# Mutations in a helical minibinder against a RelE/ParE family toxin

A surface that mixes lysines with exposed tyrosines and leucines poses two chemical problems at once: a binder must cover the nonpolar groups while leaving the charges paired or solvated. The site examined here, on a type II toxin-antitoxin system RelE/ParE family toxin from Phascolarctobacterium, was of this kind. An 85-residue minibinder approached it with its first two helices. All structures and effects were derived by computation, and none was measured experimentally.

Target sequence: MNVLQKRTFKQAYKKLYPSEKYVVDCEIKKLLENPEIGVQKKQDLRGVYVHKFYITNTLYLLAYTYDPVTLRLILLGVHENFYKNLKIAIK

Starting binder: DSELLEKKKRLIEMFDPLDDRAQNIAMKLHDEGAKFDELSPTEKKFVKLHDKIYKELSKPDPDEKEFRKMLAEFEKLLDELEAQQ

Computed backbone of the complex, before any changes:
Amino acid sequence: MNVLQKRTFKQAYKKLYPSEKYVVDCEIKKLLENPEIGVQKKQDLRGVYVHKFYITNTLYLLAYTYDPVTLRLILLGVHENFYKNLKIAIK
Amino acid sequence: DSELLEKKKRLIEMFDPLDDRAQNIAMKLHDEGAKFDELSPTEKKFVKLHDKIYKELSKPDPDEKEFRKMLAEFEKLLDELEAQQ
């Protein structure tokens, strides 16, 4: 399965410290093994999944889409404004 | 550490169905351009409790009893707001 990254994901990922990037990389590997672990979204976000995980004590959200050959990473962040930003990112 | 992580995962799993419903409402409020001061009393409680639940999940050791209490109240708010749609 190939990994593609949207600009919105790259921008958030770039701001992370190396230890935080390591955690995100581990969670991406989990998604590569089983992309169904995220919660599937509906309506304006149909086809998008959101995976929640911790970096230290902070709960992060990772939005993505996938098909049998590609995992597409859309957005990474905390809950505030996440879904507003996600709606913008998929347009 | 491991026991605490599993507890947090359980709490997230209890919250996920309610959070999915909550995001639909939150996006509609945003699309309508509503400012917090313009929200109804129920909508204000919803926004505050939604944030409070996330704050509890961000504590080093979330209180499961308090968390379940918050989810029960949150579900009532979701039921009420969804009935208005």

Each mutant was built from, and compared with, the best design at that point, termed the parent sequence.

## Gln23→Tyr

Binder Gln23, in helix 1, lay against target Lys41 and Tyr83. Next to the parent sequence, the Gln23→Tyr mutant was predicted to bind the target better, and it was carried forward. The tyrosine kept the contact with target Tyr83 and exchanged Lys41 for Leu45. Its ring probably suited this nonpolar pair better than an amide did.

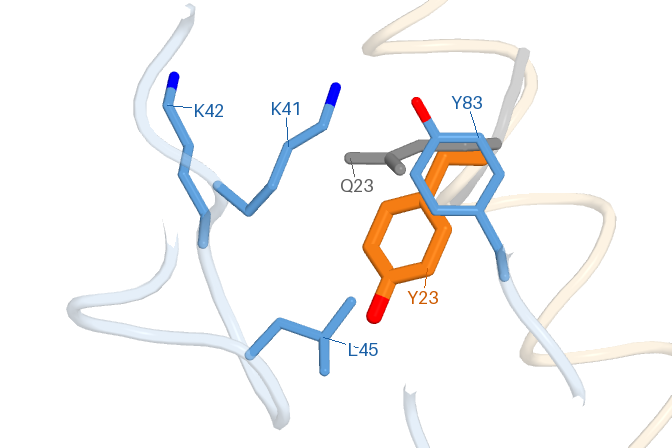
Gln23→Tyr with target Lys41, Lys42, Leu45 and Tyr83, showing the old side chain in gray, the new one in orange and target residues in blue. The close-ups each come from a single predicted structure, whose polar contacts are dashed; the text goes by what most predictions agree on, which may be fewer bonds.

## Ser58→Asn

Binder Ser58, in helix 2, only grazed target Asn57, Thr58 and Leu59. The binder with Ser58→Asn was a stronger predicted hit than the parent sequence and replaced it. Asparagine formed a hydrogen bond to the backbone of target Leu59, suggesting that the longer side chain reached a part of the strand that serine could not.

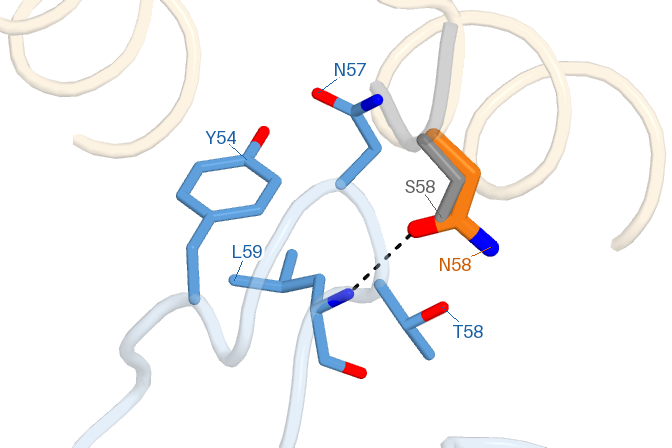
Ser58→Asn with target Tyr54, Asn57, Thr58 and Leu59.

## Lys8→Trp, Asp20→Gln and Tyr54→Asn

In helix 1, binder Lys8 rested on target Tyr54 and hydrogen-bonded to Asn57, while binder Asp20 formed a salt bridge with target Lys41. The binder's own Tyr54, in helix 2, covered target Lys52, Leu59 and His79. Judged by the predictions, the three mutations were a large loss for binding and were dropped. The mutant could not be placed reliably on the target. Removing an ion pair and a broad aromatic contact together may have been responsible.

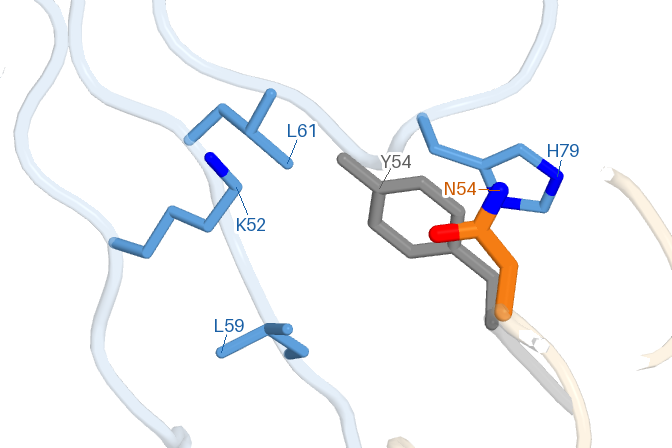
Binder Tyr54→Asn, overlaid on the parent's pose, with target Lys52, Leu59, Leu61 and His79.

## Lys8→Phe, Met27→Trp and Asn58→Gln

Binder Lys8 engaged target Tyr54 and Asn57, binder Met27 in helix 1 touched target Tyr83 and Lys87, and binder Asn58 held the target's Leu59 backbone. If all three mutations were made, the binder was expected to bind far worse, so the parent sequence stayed. No dependable binding geometry emerged. Phenylalanine could not supply lysine's hydrogen bond, and the other replacements may have been too large, but these effects were not separated.

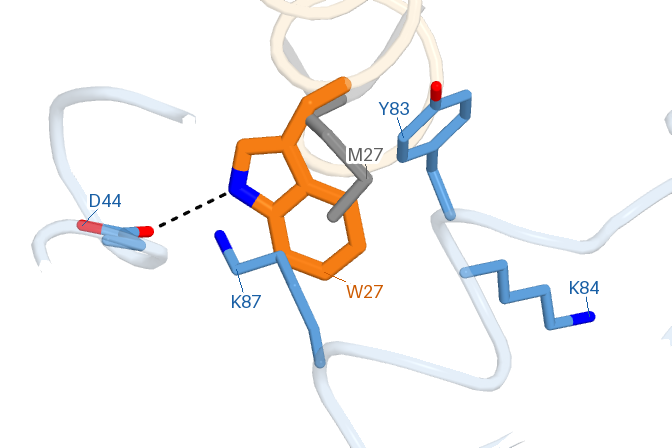
Met27→Trp with target Asp44, Tyr83, Lys84 and Lys87.

## Tyr23→Leu, Met27→Ile and Asn58→Asp

Binder Tyr23 and Met27 together covered target Leu45, Tyr83 and Lys87, while binder Asn58 bonded to the target strand. These mutations, applied to the parent sequence, yielded a much looser predicted binder and were discarded. The structure of the complex was uncertain. One possible contributor was that aspartate, unlike asparagine, could not donate a side-chain hydrogen bond to a backbone carbonyl.

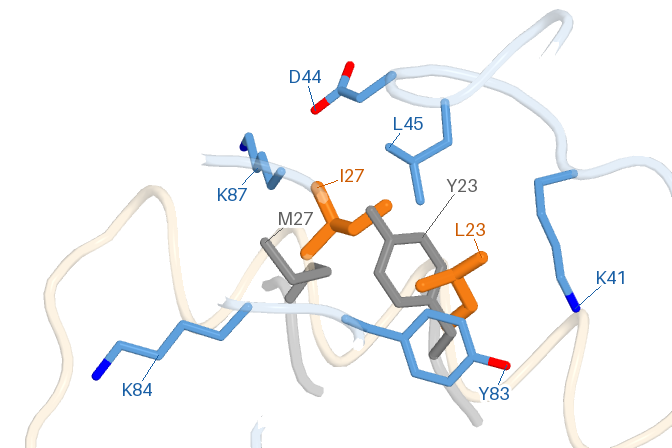
Met27→Ile and Tyr23→Leu with target Lys41, Asp44, Leu45, Tyr83, Lys84 and Lys87.

## Glu6→Ala, Lys8→Arg and Tyr23→Ala

Of these helix 1 residues, Glu6 had no lasting target contact, Lys8 met target Tyr54 and Asn57, and Tyr23 met target Leu45 and Tyr83. Next to the parent sequence, the triple mutant was predicted to bind better, and all three mutations were kept.

Arg8 retained lysine's partners, Ala23 still touched target Tyr83, and Ala6 stayed out of contact. Binder Asp19 gained both packing and a hydrogen bond with target Tyr83, although binder Ile12 and Pro60 lost their packing against target Lys52 and Asn57, respectively. The smaller residue at position 23 may have let Asp19 approach the target's ring, but no mutation could be credited individually.

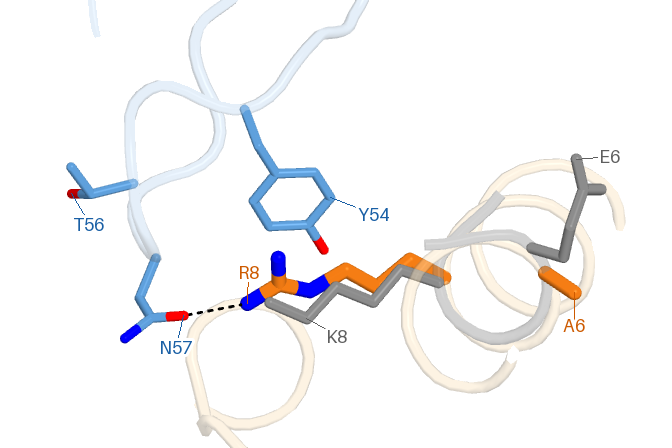
Lys8→Arg and Glu6→Ala with target Tyr54, Thr56 and Asn57.

## Asp51→Leu

Binder Asp51, in helix 2, hydrogen-bonded to target His79. The binder with Asp51→Leu was a far weaker predicted hit than the parent sequence and was not retained. It had no well-defined position on the target. Leucine could not accept a hydrogen bond, so a polar partner for the histidine probably mattered in this background.

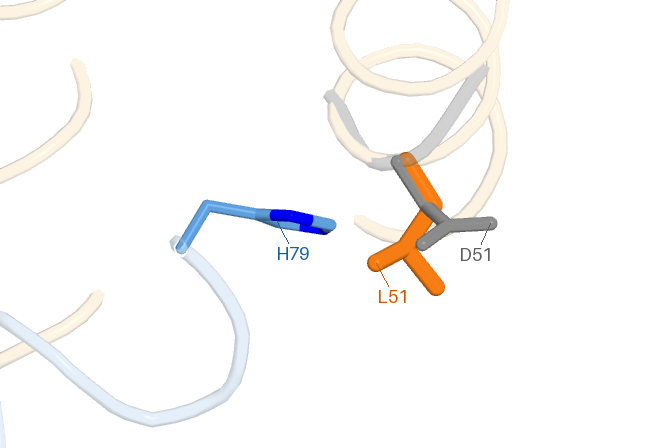
Asp51→Leu, overlaid on the parent's pose, with target His79.

## Pro60→Ser

Binder Pro60, in the loop after helix 2, made only slight contact with target Asn57. As modelled, Pro60→Ser was of little consequence for binding, and proline was kept. Serine brushed the same residue just as lightly, consistent with a peripheral position.

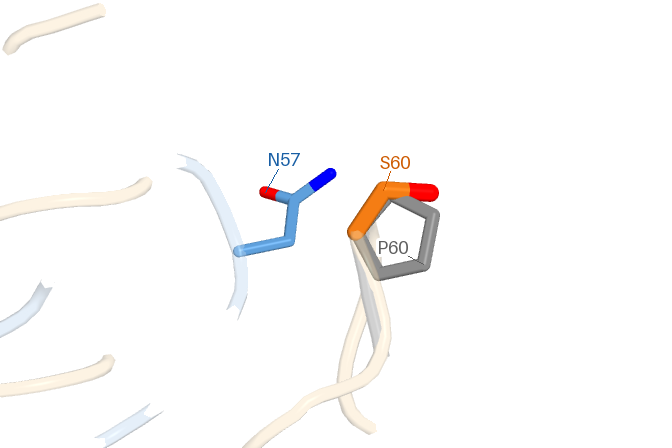
Pro60→Ser with target Asn57.

## Ala23→Val

Binder Ala23 sat against target Tyr83. If Ala23→Val was made, the binder was predicted to bind worse, so alanine remained. Valine still touched that ring, but binder Asp19 lost its hydrogen bond and packing there. A new salt bridge from binder Asp20 to target Lys42, and packing of binder Pro60 against target Asn57, did not compensate. Because tyrosine had been accommodated earlier, size alone was an unlikely cause. Valine's branching close to the backbone may have fitted the helix and its surroundings poorly.

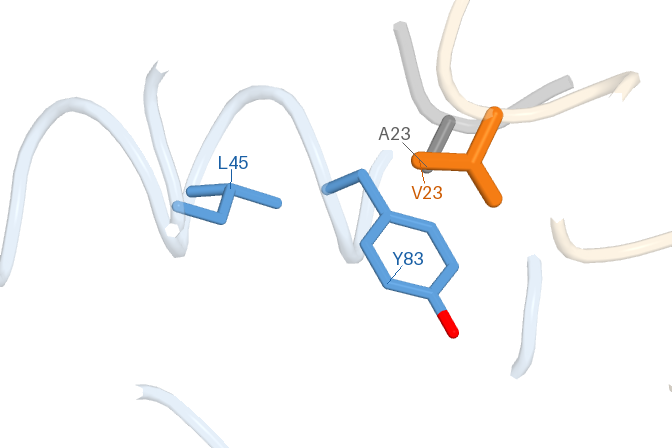
Ala23→Val with target Leu45 and Tyr83.

## Asn24→Met, Ala26→Glu and Tyr54→Ile

In helix 1, binder Asn24 touched target Gln43, and binder Ala26 had no persistent partner. Binder Tyr54 spanned target Lys52, Leu59 and His79. These mutations, applied together, yielded a tighter predicted binder, which became the parent sequence.

Met24 stayed on target Gln43, Glu26 made no stable contact, and Ile54 touched only target His79. That histidine gained a hydrogen bond from binder Asp19 and packing from binder His50, while losing its bond to binder Asp51. Binder Ile12 shifted from target Leu59 to Lys52, and binder Asp31 no longer lay near the like charge of target Asp44. Repacking around the histidine plausibly helped, although the gain belonged to the set as a whole.

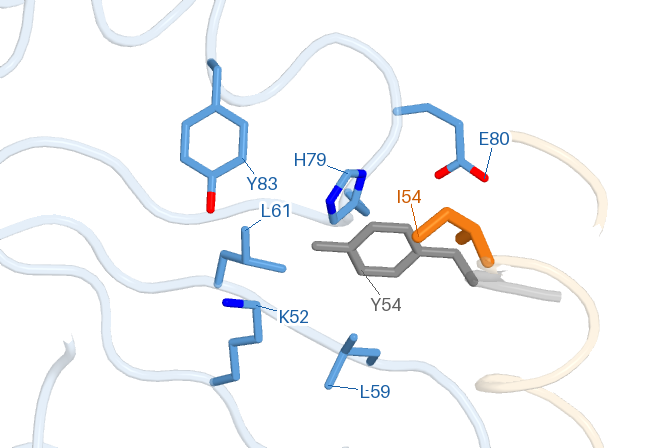
Binder Tyr54→Ile with target Lys52, Leu59, Leu61, His79, Glu80 and Tyr83.

## Glu3→Ala, Ile12→Val and Met27→Ile

Along binder helix 1, Glu3 had no regular partner, Ile12 touched target Lys52, and Met27 lay against target Leu45, Tyr83 and Lys87. Next to the parent sequence, this mutant was predicted to bind about equally well and was not adopted. Ala3 remained unengaged, Val12 touched target Lys52 and Leu59, and Ile27 kept methionine's partners, while binder Asp31 again approached target Asp44. The aliphatic replacements apparently preserved the packing, suggesting that Met27→Ile alone did not explain the earlier loss involving it.

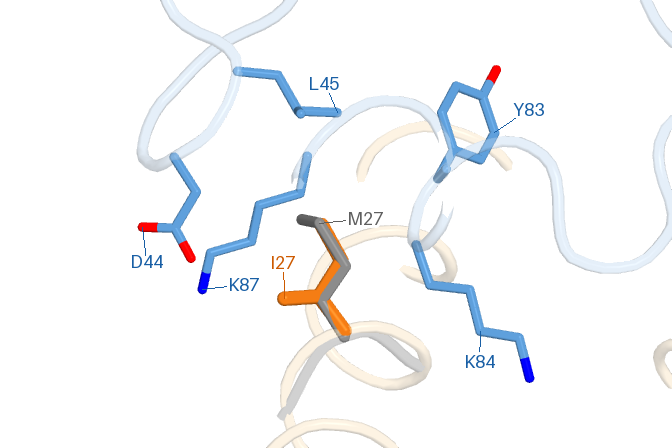
Met27→Ile with target Asp44, Leu45, Tyr83, Lys84 and Lys87.

## Asp31→Glu

Binder Asp31, in helix 1, formed a salt bridge with target Lys87. The binder with Asp31→Glu was computed to be a hit comparable to the parent sequence, which was retained. Glutamate preserved the bridge but came near target Asp44, so its extra reach seemed to offer no net advantage.

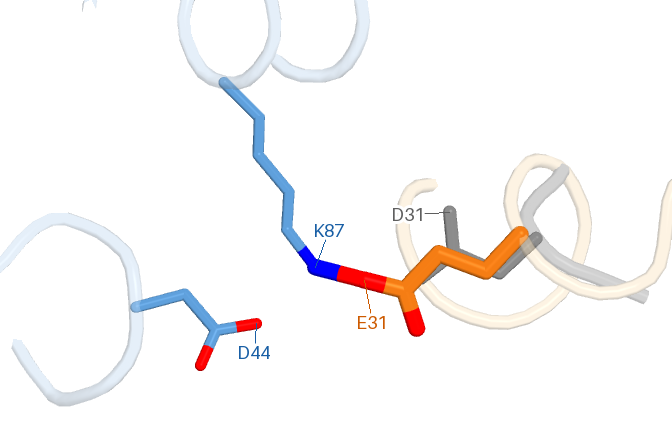
Asp31→Glu with target Asp44 and Lys87.

## Glu75→Lys

Binder Glu75, in helix 3, lay outside the interface. On the computed evidence, Glu75→Lys was essentially neutral for binding and was not carried forward. Lysine also found no partner, and the reversed charge was presumably too remote to matter.

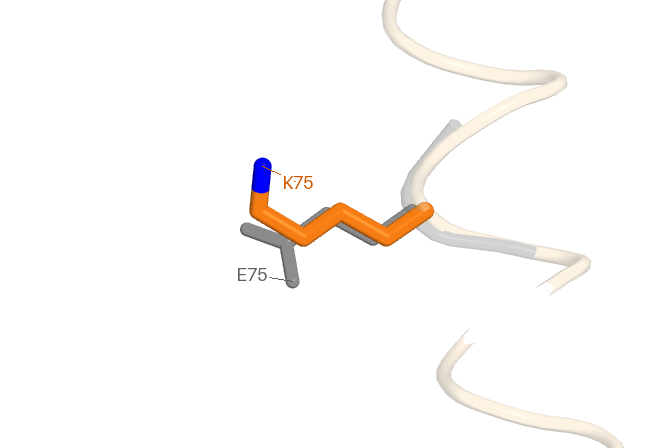
Glu75→Lys, with no target residue near enough to be drawn.

## Arg8→Leu, Asp20→Thr and Asp31→Tyr

Binder Arg8 rested on target Tyr54 and hydrogen-bonded to target Asn57 and the Thr56 backbone. Binder Asp20 and Asp31 paired with target Lys41 and Lys87, respectively. If all three were replaced, the binder was expected to bind far worse, and the mutant was set aside.

Leu8 kept the packing without the hydrogen bonds, Thr20 offered target Lys41 a hydrogen bond in place of a salt bridge, and Tyr31 had no lasting contact. Packing also shifted around binder Ile12, Asp19 and His50. The combined loss of charged and polar interactions was the likeliest cause.

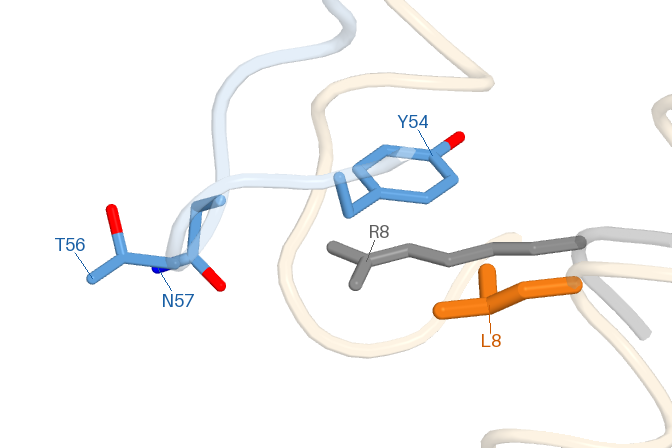
Arg8→Leu with target Tyr54, Thr56 and Asn57.

## Arg8→Gln, Asp20→Met and Leu57→Tyr

Binder Arg8 engaged target Tyr54, Thr56 and Asn57, and binder Asp20 paired with target Lys41. Binder Leu57, in helix 2, made a backbone hydrogen bond to target Tyr54. Applied to the parent sequence, these mutations yielded a much looser predicted binder and were dropped. No trustworthy complex was obtained. Methionine could not pair with lysine, and tyrosine may have crowded the target strand, but neither effect was isolated.

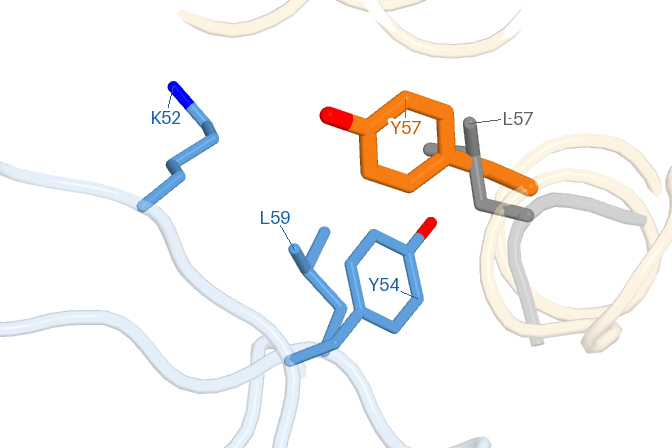
Leu57→Tyr, overlaid on the parent's pose, with target Lys52, Tyr54 and Leu59.

## Ile12→Val

Binder Ile12 leaned against target Lys52. Next to the parent sequence, the Ile12→Val mutant was predicted to bind about equally well, and isoleucine stayed. Valine made the same contact, so the extra carbon appeared dispensable.

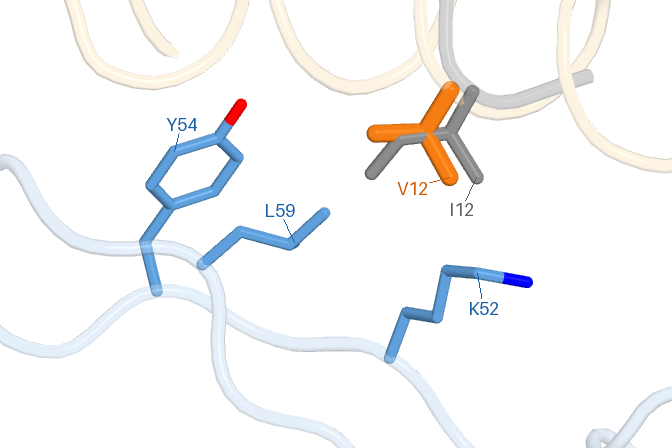
Ile12→Val with target Lys52, Tyr54 and Leu59.

## Glu26→Ser

Binder Glu26, in helix 1, had no sustained contact with the target. The binder with Glu26→Ser was a far weaker predicted hit than the parent sequence, so glutamate was kept. Serine likewise had no partner, yet binder Asp19 lost its hydrogen bond and packing with target Tyr83 and settled against His79. Direct contacts at position 26 did not explain the result. Serine's lower helix propensity, or the loss of negative charge near a lysine-rich surface, may have acted indirectly.

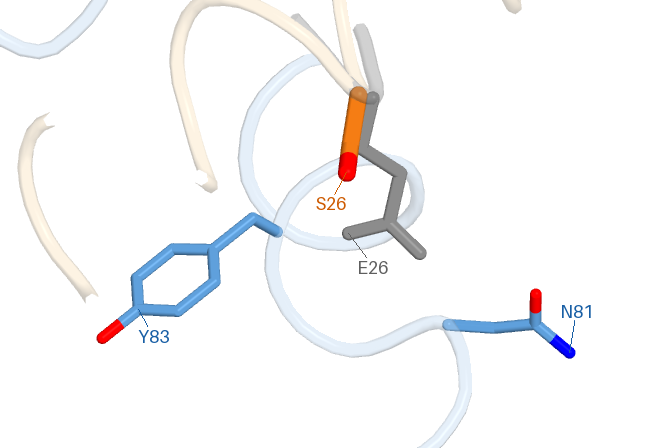
Glu26→Ser with target Asn81 and Tyr83.

## Asp16→Tyr, Ala23→Leu and Met24→Tyr

Binder Asp16, in helix 1, touched target Val39 and formed a salt bridge with Lys52. Binder Ala23 and Met24 met target Tyr83 and Gln43, respectively. By the predictions, these mutations amounted to a large loss for binding and were discarded. The mutant's placement remained unresolved. Enlarging three side chains on the contact face while removing an ion pair may have kept the helix from seating.

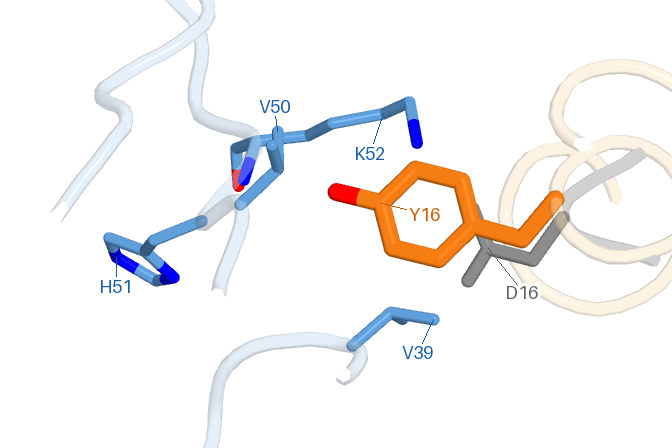
Asp16→Tyr, overlaid on the parent's pose, with target Val39, Val50, His51 and Lys52.

## Arg8→Ser, Asp19→Leu and Asp20→Phe

Binder Asp19 paired with target Lys52 and hydrogen-bonded to His79 and Tyr83. Binder Arg8 held the target loop at Thr56 and Asn57, and binder Asp20 paired with target Lys41. If these mutations were made, the binder was predicted to bind far worse, and the parent sequence stood. No credible docked arrangement was found. Nonpolar side chains probably served the target lysines poorly, and serine may have been too short to reach the loop.

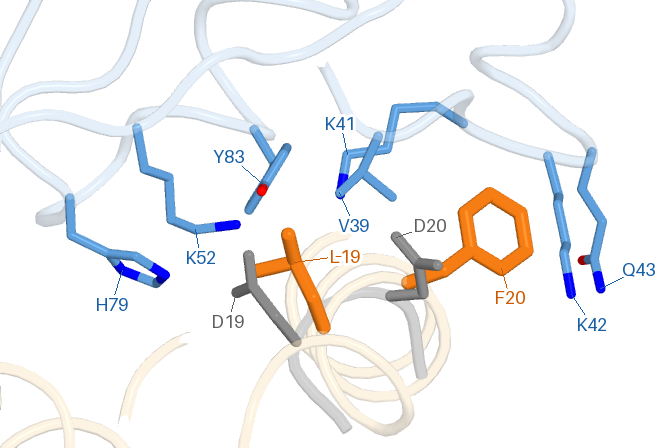
Asp19→Leu and Asp20→Phe, overlaid on the parent's pose, with target Val39, Lys41, Lys42, Gln43, Lys52, His79 and Tyr83.

## The final design and the target's preferences

The best design carried Glu6→Ala, Lys8→Arg, Gln23→Ala, Asn24→Met, Ala26→Glu, Tyr54→Ile and Ser58→Asn. It was predicted to bind far better than the starting binder, and its interface was modelled with confidence.

Final binder: DSELLAKRKRLIEMFDPLDDRAAMIEMKLHDEGAKFDELSPTEKKFVKLHDKIIKELNKPDPDEKEFRKMLAEFEKLLDELEAQQ

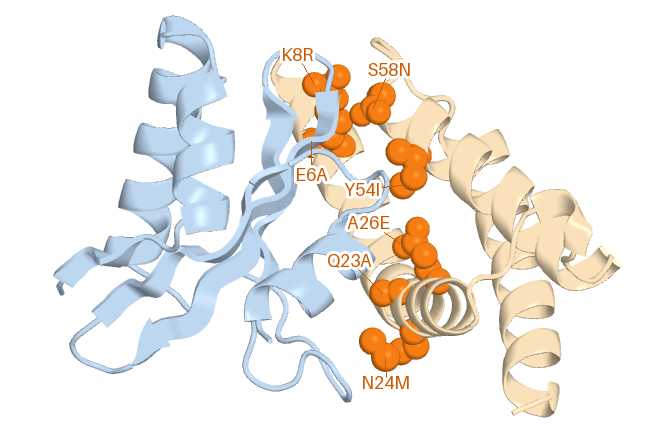
The final complex, with the target in pale blue, the binder in pale orange and the side chains that differ from the start as orange spheres.

The predictions favored an acidic face on helix 1, with binder Asp16 and Asp19 opposite target Lys52, binder Asp20 opposite target Lys41, and either acid at position 31 opposite target Lys87. They also favored keeping binder Asp19 against target Tyr83, supported by alanine at position 23 and, apparently indirectly, glutamate at position 26. Along the target's strand and loop, the preferred design used a long hydrogen-bond donor at binder position 8, the backbone of Leu57 and asparagine at position 58. Aliphatic side chains at binder positions 12, 24, 27 and 54 supplied packing, with conservative exchanges tolerated at 12 and 27.

The predictions disfavored valine at binder position 23, serine at 26 and, in the background tested, leucine at 51. Every combination that removed Asp16, Asp19 or Asp20 also fared far worse, although none of those removals was tested alone. Overall, they favored covering the target's nonpolar groups without giving up the acidic partners of its lysines.